# Substitutions in a minibinder against ribosomal protein bS6

A tryptophan on a β-strand was the landmark of this site on the small ribosomal subunit protein bS6 from Petrotogaceae. It shared the surface with a methionine, several tyrosines and a number of charged side chains. The structures and all effects on binding below were computed, so they are plausible estimates and not measurements.

Target sequence: MGKRYYETMFVIRTDIPEEERNALAEKVRGWIEGQLEGEVEEFTRWGVRKLAYRTQKGKFTEGDYTYIIYKADPEKVNQLDDLFKVNQEIFRFQTIRREDLEKKVRKTQKESKIKVEEPETSEEI

Starting binder, a helical design of 88 residues: SRELEEFMRQAKRDYESGLISRKEFKSAVLSFAMFMVRSEEDLKELARFQSEITGESYDEILRKWREMKSKKGGFKAFFKYYEEIEAQ

Co-folded model of the target and the binder:
């Protein structure tokens, strides 16, 4: 059972300090690397945006947006949702499978294997 | 859906009364399309709603939203379109 590519987006409440938001985002990365035994390939703090329309506190609610692209076993990915559900500072999250990245990586590895197998023997002889 | 109808009514009221700007209206609709709409029928209804209010092309709105909701588009396409609205 091979690892597959996933992308997880999550949103942190902005009524906690920036240092705590940064630490929480790193904690989520740690969940992926630790509990999911995932391999993180991109970790991007997109930042604070006013996107959540019609909240109890106003027309728009600020959120601190992060997305992470990683490889993990499909059987373990659902554990991440459970971790998000019990964390009240994260009020929105979504995970999608990135099959397009799986195809790109397989093609690149095939092309690199062909290049490595091309001998530089003409230069060494 | 009932949530879609309530959203559209409130967003239209807020926009027409000047409480939210054109950018804020388009950003709110984009976010609702991405995170709250679950059916193709609701997606089309919301795209028609925005087209009628902003004068934008229904087909162009729907094309962008289908891209961002597809596996190939992902969250990156959503963020791209959000930033395009902000740059206007």
């Amino acid at each position: 059972m091979g690892k597959r590519y996933y992308e997880t987006m999550f949103v942190i409440r902005t009524d906690i300090p920036e240092e705590e938001r940064n630490a929480l985002a790193e904690k989520v990365r740690g969940w992926i690397e630790g509990q999911l035994e995932g391999e993180v390939e991109e970790f991007t703090r997109w930042g604070v945006r006013k996107l959540a329309y019609r909240t109890q506190k106003g027309k728009f609610t600020e959120g601190d947006y992060t997305y992470i692209i990683y490889k993990a076993d499909p059987e373990k990915v659902n554990q991440l949702d459970d971790l998000f559900k019990v964390n009240q500072e994260i009020f929105r999250f979504q995970t999608i499978r990135r099959e397009d990245l799986e195809k790109k990586v397989r093609k690149t590895q095939k092309e690199s294997k062909i290049k490595v197998e091309e001998p530089e023997t003409s230069e060494e002889i | 859906s009932r949530e879609l109808e309530e959203f559209m009514r409130q967003a239209k009221r807020d926009y027409e009364s000047g409480l939210i700007s054109r950018k804020e209206f388009k950003s709110a609709v984009l976010s609702f399309a991405m995170f709250m709409v679950r059916s193709e029928e609701d997606l089309k209804e919301l795209a028609r709603f925005q087209s009628e209010i902003t004068g934008e092309s229904y087909d162009e709105i729907l094309r962008k939203w289908r891209e961002m909701k597809s596996k190939k588009g992902g969250f990156k396409a959503f963020f791209k379109y959000y930033e395009e609205i902000e740059a206007q």

In the starting model, binder helices 1 and 2 lay against target Y53 and F60, with binder F35 reaching target M9 and R92. Helix 5 set F75, F79 and Y82 against the target's strands, the latter two on the tryptophan, W46. Each variant was made from the current lead, initially this design, and compared with it. All substitutions were in the binder.

1. Under Q10I/F79Y, predicted binding was essentially unaffected. In helix 1, Q10 had only grazed target Y53, whereas isoleucine rested against target K57. In helix 5, tyrosine kept the contacts of F79 with target W46 and Y67 but lost Y65. The starting design remained the current lead.

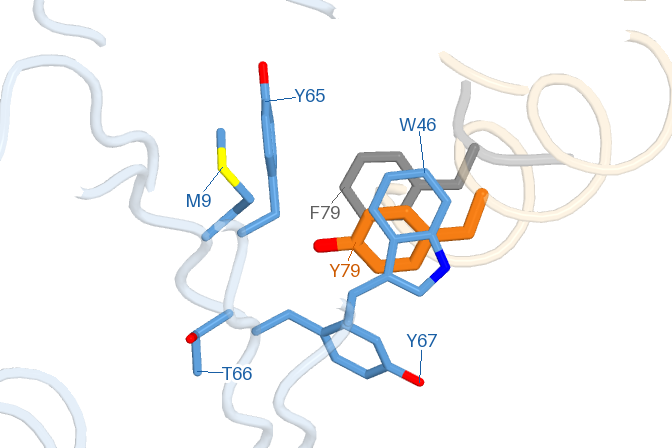
F79Y, with the old side chain in gray, the new one in orange and target residues including W46, Y65 and Y67 in blue. Only one of the repeated predictions is pictured each time, with dashes for its possible hydrogen bonds; only those that persist from model to model count as bonds in the text.

2. Q10E/F35L was predicted to be about indistinguishable from the current lead. F35 in helix 2 had lain against target M9 and R92, while leucine made a backbone hydrogen bond to R92. Position 10 stayed marginal. New backbone hydrogen bonds from binder F75 and K76 to target E7 may have offset the loss of the ring. Neither substitution was kept.

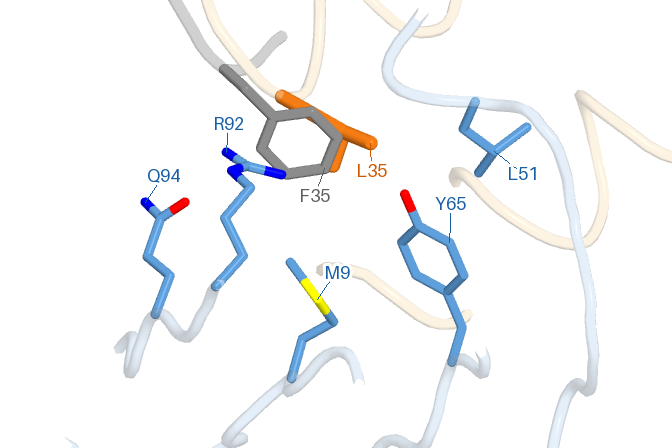
F35L beside target M9, Y65, R92 and Q94.

3. In variant F75A/F79I, modelled binding was greatly enhanced. F75 had covered target E7, M9, Q94 and I96; alanine sat against E7, M9 and Y67 and made a backbone hydrogen bond to E7. I79 kept target W46 and Y67 and exchanged Y65 for M9. Elsewhere, binder S31 gained a hydrogen bond to target Y65, binder F35 reached target V11, and binder D14 paired with target R54. Smaller side chains plausibly let helix 5 settle closer to the sheet, though neither substitution was tested alone. This became the current lead.

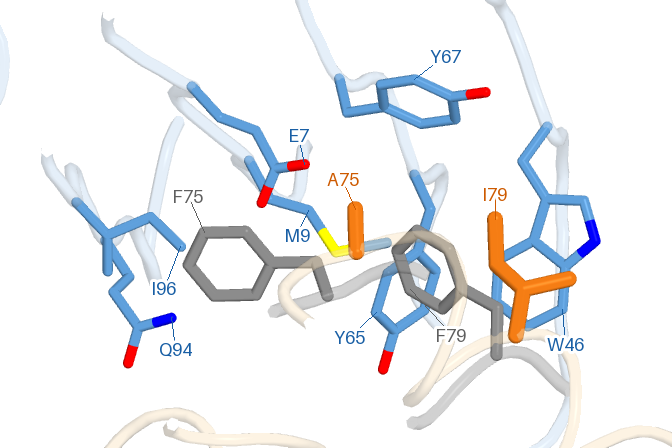
F75A/F79I against target E7, M9, W46 and Y67.

4. The computed binding call for F78I/I79L was a large loss. F78 in helix 5 had spanned target M9, W46 and Y65, but isoleucine scarcely reached M9. L79 held target W46 and Y67 while trading M9 for Y65, and the hydrogen bond from binder S31 disappeared. Removing the broad aromatic ring was a likely cause, although the leucine may have contributed.

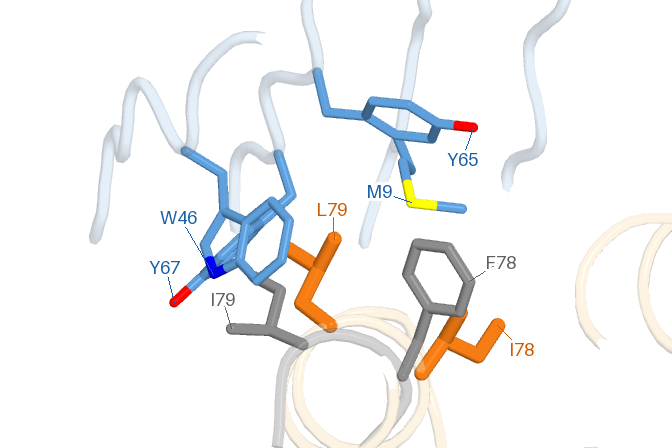
F78I/I79L with target M9, W46, Y65 and Y67.

5. The binder was changed by Q10L/F32W/F35H, and severe impairment of binding was predicted. F35 had nestled among target M9, V11, Y65, R92, F93 and Q94, of which the more polar histidine retained only R92. L10 gave up a hydrogen bond to target R54, and W32 in helix 2 hardly met target Y53, where F32 had rested. Histidine probably suited the largely nonpolar patch poorly, but its share of the loss was not isolated.

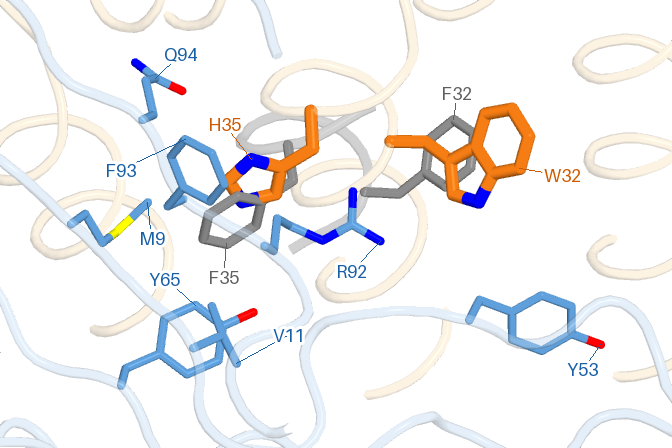
F32W/F35H near target M9, V11, Y53, R92 and F93.

6. Under E24D/S31N/K71G, binding was predicted to be better. In helix 2, D24 lay against target F60 in place of the salt bridge from E24 to target K50. N31 kept the hydrogen bond to target Y65 and added contact with L51. In the loop before helix 5, glycine gave up the lysine's salt bridge to target E99 and its backbone hydrogen bond to R98. The added packing or a more flexible loop may have outweighed these losses. All three substitutions entered the current lead.

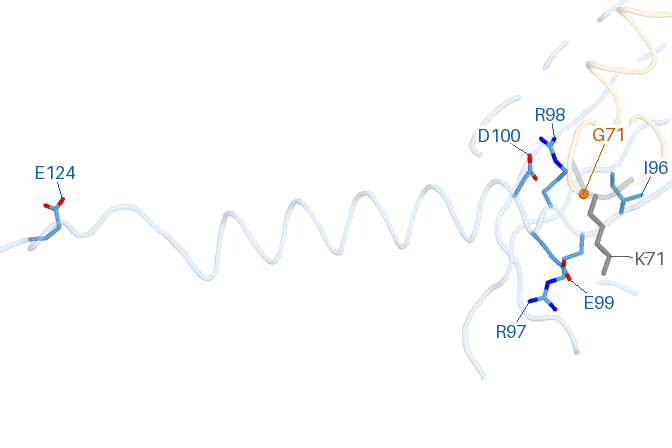
K71G beside the target segment from I96 to D100.

7. Q10E/N31T/I79S was flagged as probably far looser than the current lead in the prediction. I79 had contacted target M9, W46 and Y67, whereas serine reached only W46. T31 stayed on target L51 without the hydrogen bond to Y65, and position 10 left target G58. A small polar residue in a hydrophobic part of the interface seemed the likeliest problem.

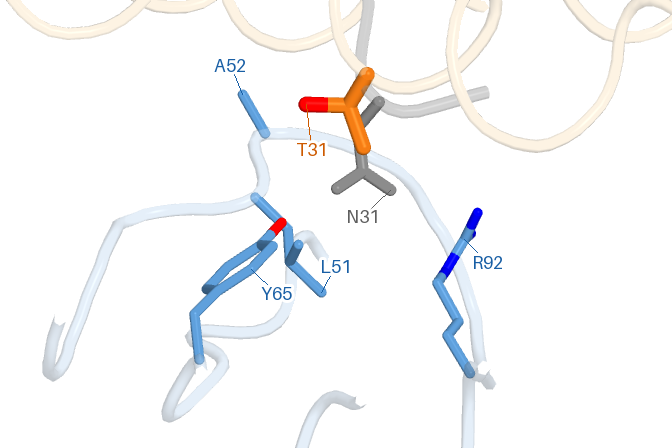
N31T with target L51, A52, Y65 and R92.

8. In variant M34A/G71E, expected binding was diminished. Alanine lost most of the contact that M34 in helix 2 had made with target Q94. E71 gained a backbone hydrogen bond to target R98 and a salt bridge to K103, but also lay against the acidic E99 and D100. Charge repulsion, the missing methionine or both could have outweighed the new bonds.

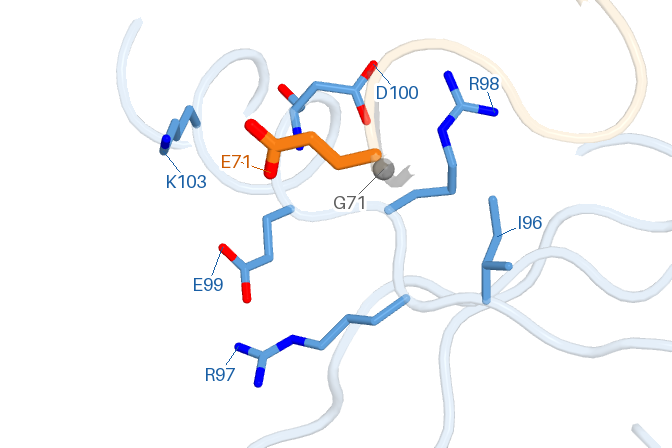
G71E among target R98, E99, D100 and K103.

9. The predicted binding call for N31T/K76S was a loss. Threonine only brushed target L51 and Y65, both of which asparagine had engaged. K76 in helix 5 had formed a salt bridge with target E42 and lain along Y67. Serine, short and uncharged, did neither, which may explain part of the decline.

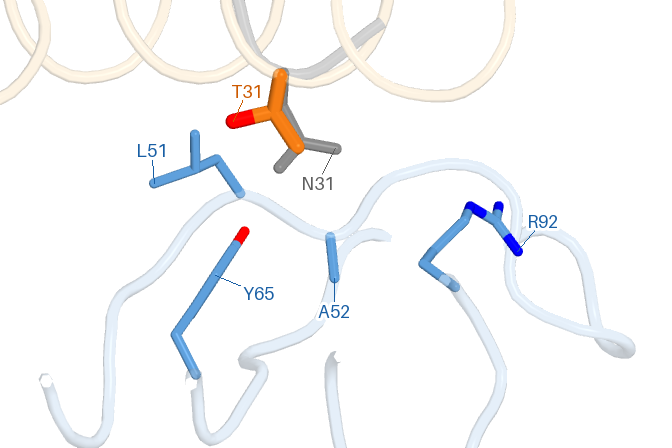
N31T near target L51 and Y65.

10. The binder was changed by A11F/I79M, with no net effect on computed binding. Methionine reached the same target residues as isoleucine, M9, W46 and Y67, suggesting that a flexible nonpolar chain could serve there. Position 11 in helix 1 remained at the fringe despite its new ring. The current lead was retained.

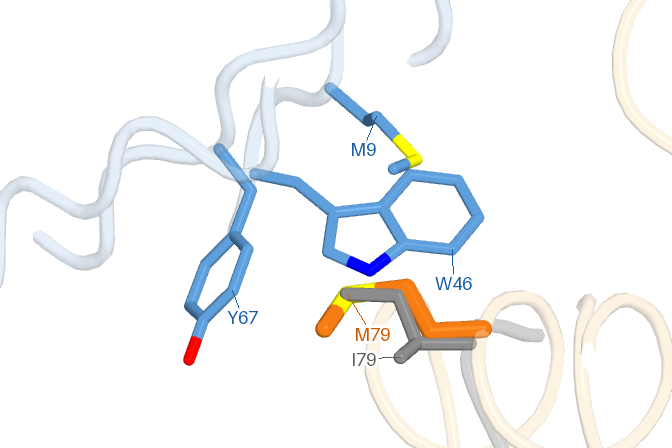
I79M against target M9, W46 and Y67.

11. Under N31T/M36G, modelled binding was worse. T31 again lacked the hydrogen bond to target Y65, and glycine removed the contact between M36 and target R92. Glycine also tends to destabilize helices, so it may have loosened the backbone next to binder F35.

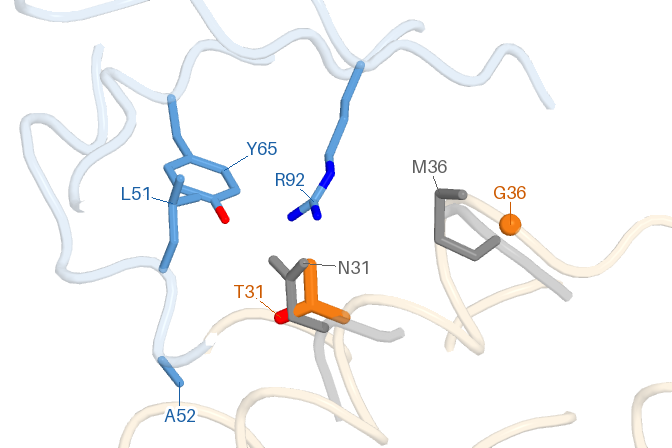
N31T/M36G with target L51, Y65 and R92.

12. Q10E/M36A came out of the prediction as probably indistinguishable from the current lead and was not kept. Position 10 lost target G58 and position 36 lost target R92, so both contacts appeared dispensable. The decline in variant 11 was therefore more plausibly due to glycine itself, T31 or their combination.

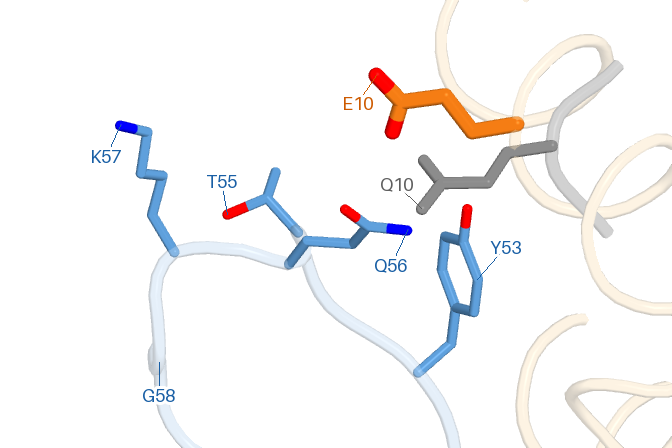
Q10E near target Y53, K57 and G58.

13. In variant M36W/I79W, predicted binding was sharply diminished. W36 still lay on target R92, but W79 kept only target W46, losing M9 and Y67. Binder F35 also withdrew from target F93 and Q94, and binder K69 lost its hydrogen bond to Q94. An oversized ring at position 79 may have propped the surfaces apart.

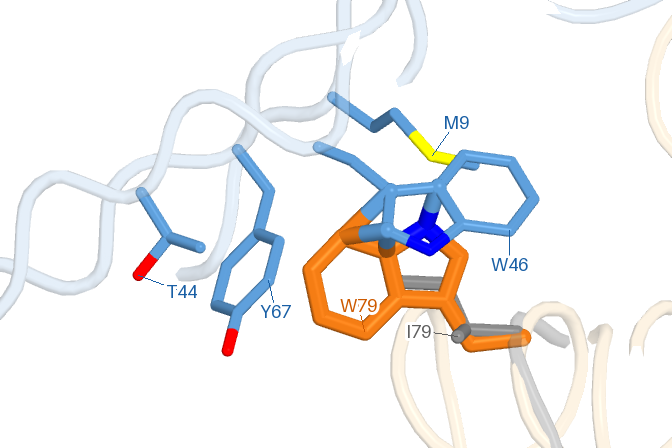
I79W with target M9, T44, W46 and Y67.

14. The computed binding call for D14E/N31T was no change. E14 in helix 1 lost the aspartate's hydrogen bond to target Y53, and T31 lost the one to Y65. New hydrogen bonds from binder Y82 to the backbone of target K50 and from binder E83 to target W46 possibly compensated. The current lead stood.

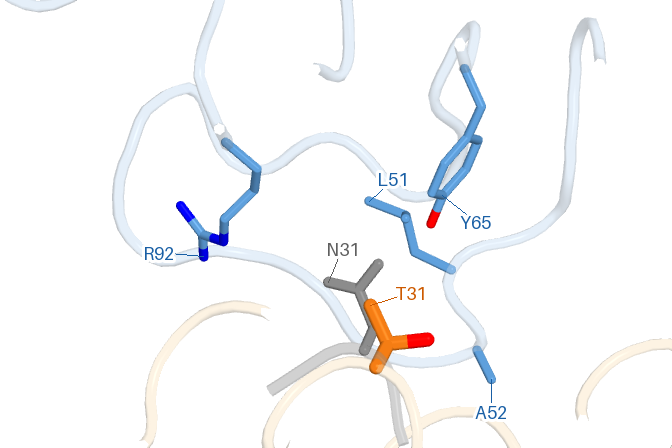
N31T beside target L51, A52 and Y65.

15. The binder was changed by D14E/A75P/I79M, and a large impairment followed in predicted binding. Proline stayed against target M9 and Y67 but lacked the alanine's backbone hydrogen bond to E7. M79 preserved the isoleucine's contacts, while E14 again left target Y53. Because D14E and I79M had each appeared in a neutral variant, suspicion fell on proline, which has no amide hydrogen to donate.

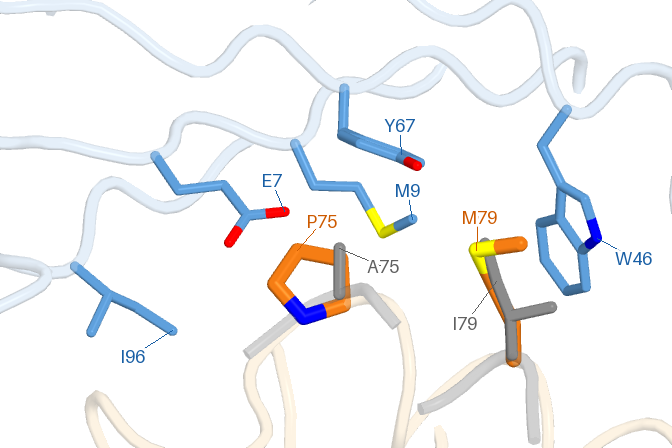
A75P/I79M against target E7, M9, W46 and Y67.

16. N31T/D59E was predicted to bind about as tightly as the current lead and was not carried forward. Position 59 in helix 4 had no lasting target contact with either side chain. T31 kept target L51 but not the hydrogen bond to Y65. Together with variant 14, this suggested that threonine was tolerated, and that the losses in variants 7, 9 and 11 depended on the accompanying substitutions.

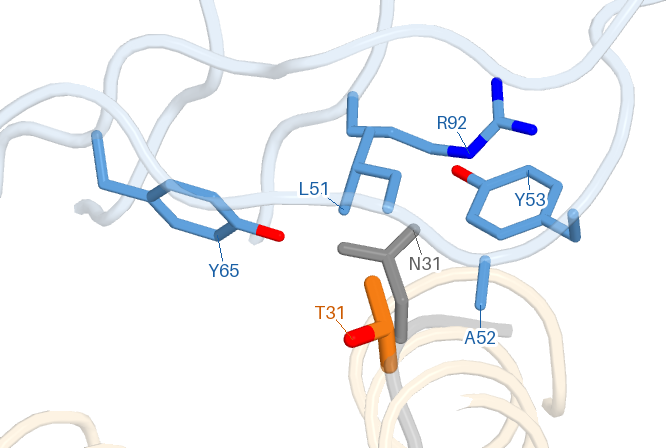
N31T among target L51, A52, Y53 and Y65.

17. In variant Q10R/S27I, expected binding was enhanced. S27 in helix 2 had only skimmed target L51, whereas isoleucine packed against L51 and A52. Binder D24 and A28 also reached A52, and binder L19 met target R54. R10 left target G58 and made little contact, so the hydrophobic fit of I27 was the likelier explanation. Both substitutions entered the current lead.

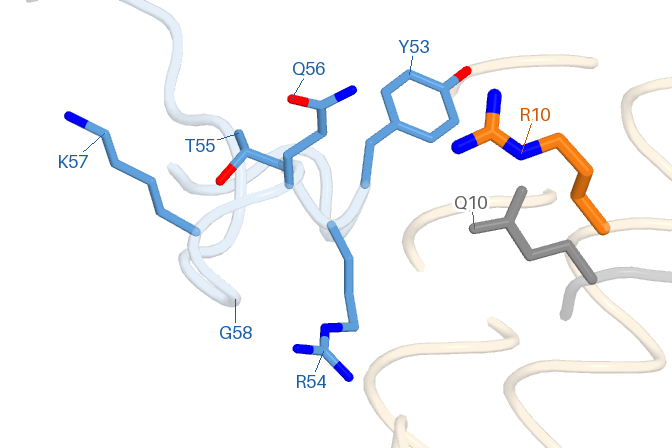
Q10R beside the target stretch from Y53 to G58.

18. The modelled binding call for I27E/M36W was a large loss. Glutamate made a hydrogen bond to the backbone of target A52 but gave up the isoleucine's packing against L51 and A52. Binder L19 and I20 lost target R54 and F60, respectively, and W36 only grazed R92, where methionine had rested. A charge on this nonpolar patch was a plausible cause. However, both variants containing M36W fared badly, so the tryptophan could not be cleared.

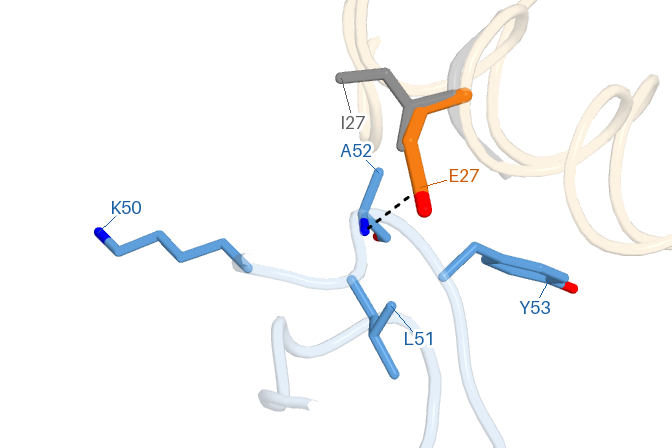
I27E with target K50, L51, A52 and Y53.

The best design overall was variant 17, which carried Q10R/E24D/S27I/S31N/K71G/F75A/F79I. It was predicted to bind far better than the start, and its interface was modelled with confidence.

Final sequence: SRELEEFMRRAKRDYESGLISRKDFKIAVLNFAMFMVRSEEDLKELARFQSEITGESYDEILRKWREMKSGKGGAKAFIKYYEEIEAQ

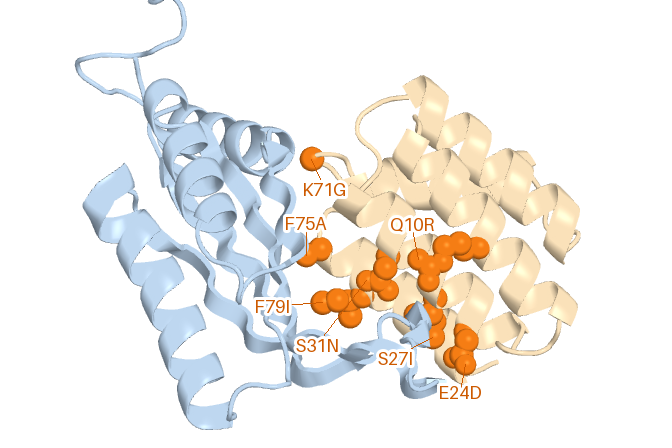
The final complex, with the target in pale blue, the binder in pale orange and side chains that differ from the start as orange spheres.

Overall, the predictions favored close nonpolar packing over target M9, W46, Y65 and Y67, with side chains sized to each position. On the binder, this meant phenylalanine at 35 and 78, isoleucine or methionine at 79, and a small residue at 75 whose backbone could bond to target E7. They also favored a hydrophobic residue at 27 against target L51 and A52. Around this core, the best design had glycine at 71, methionine at 34 and a lysine at 76 paired with target E42. Binder positions 10, 11, 14 and 59 appeared permissive, and 31 accepted asparagine or threonine.

The predictions disfavored variants with proline at 75, serine or tryptophan at 79, isoleucine at 78 together with leucine at 79, histidine at 35, serine at 76, glutamate at 27 or 71, and glycine or tryptophan at 36. Every variant combined substitutions, so these preferences for individual positions remain inferences.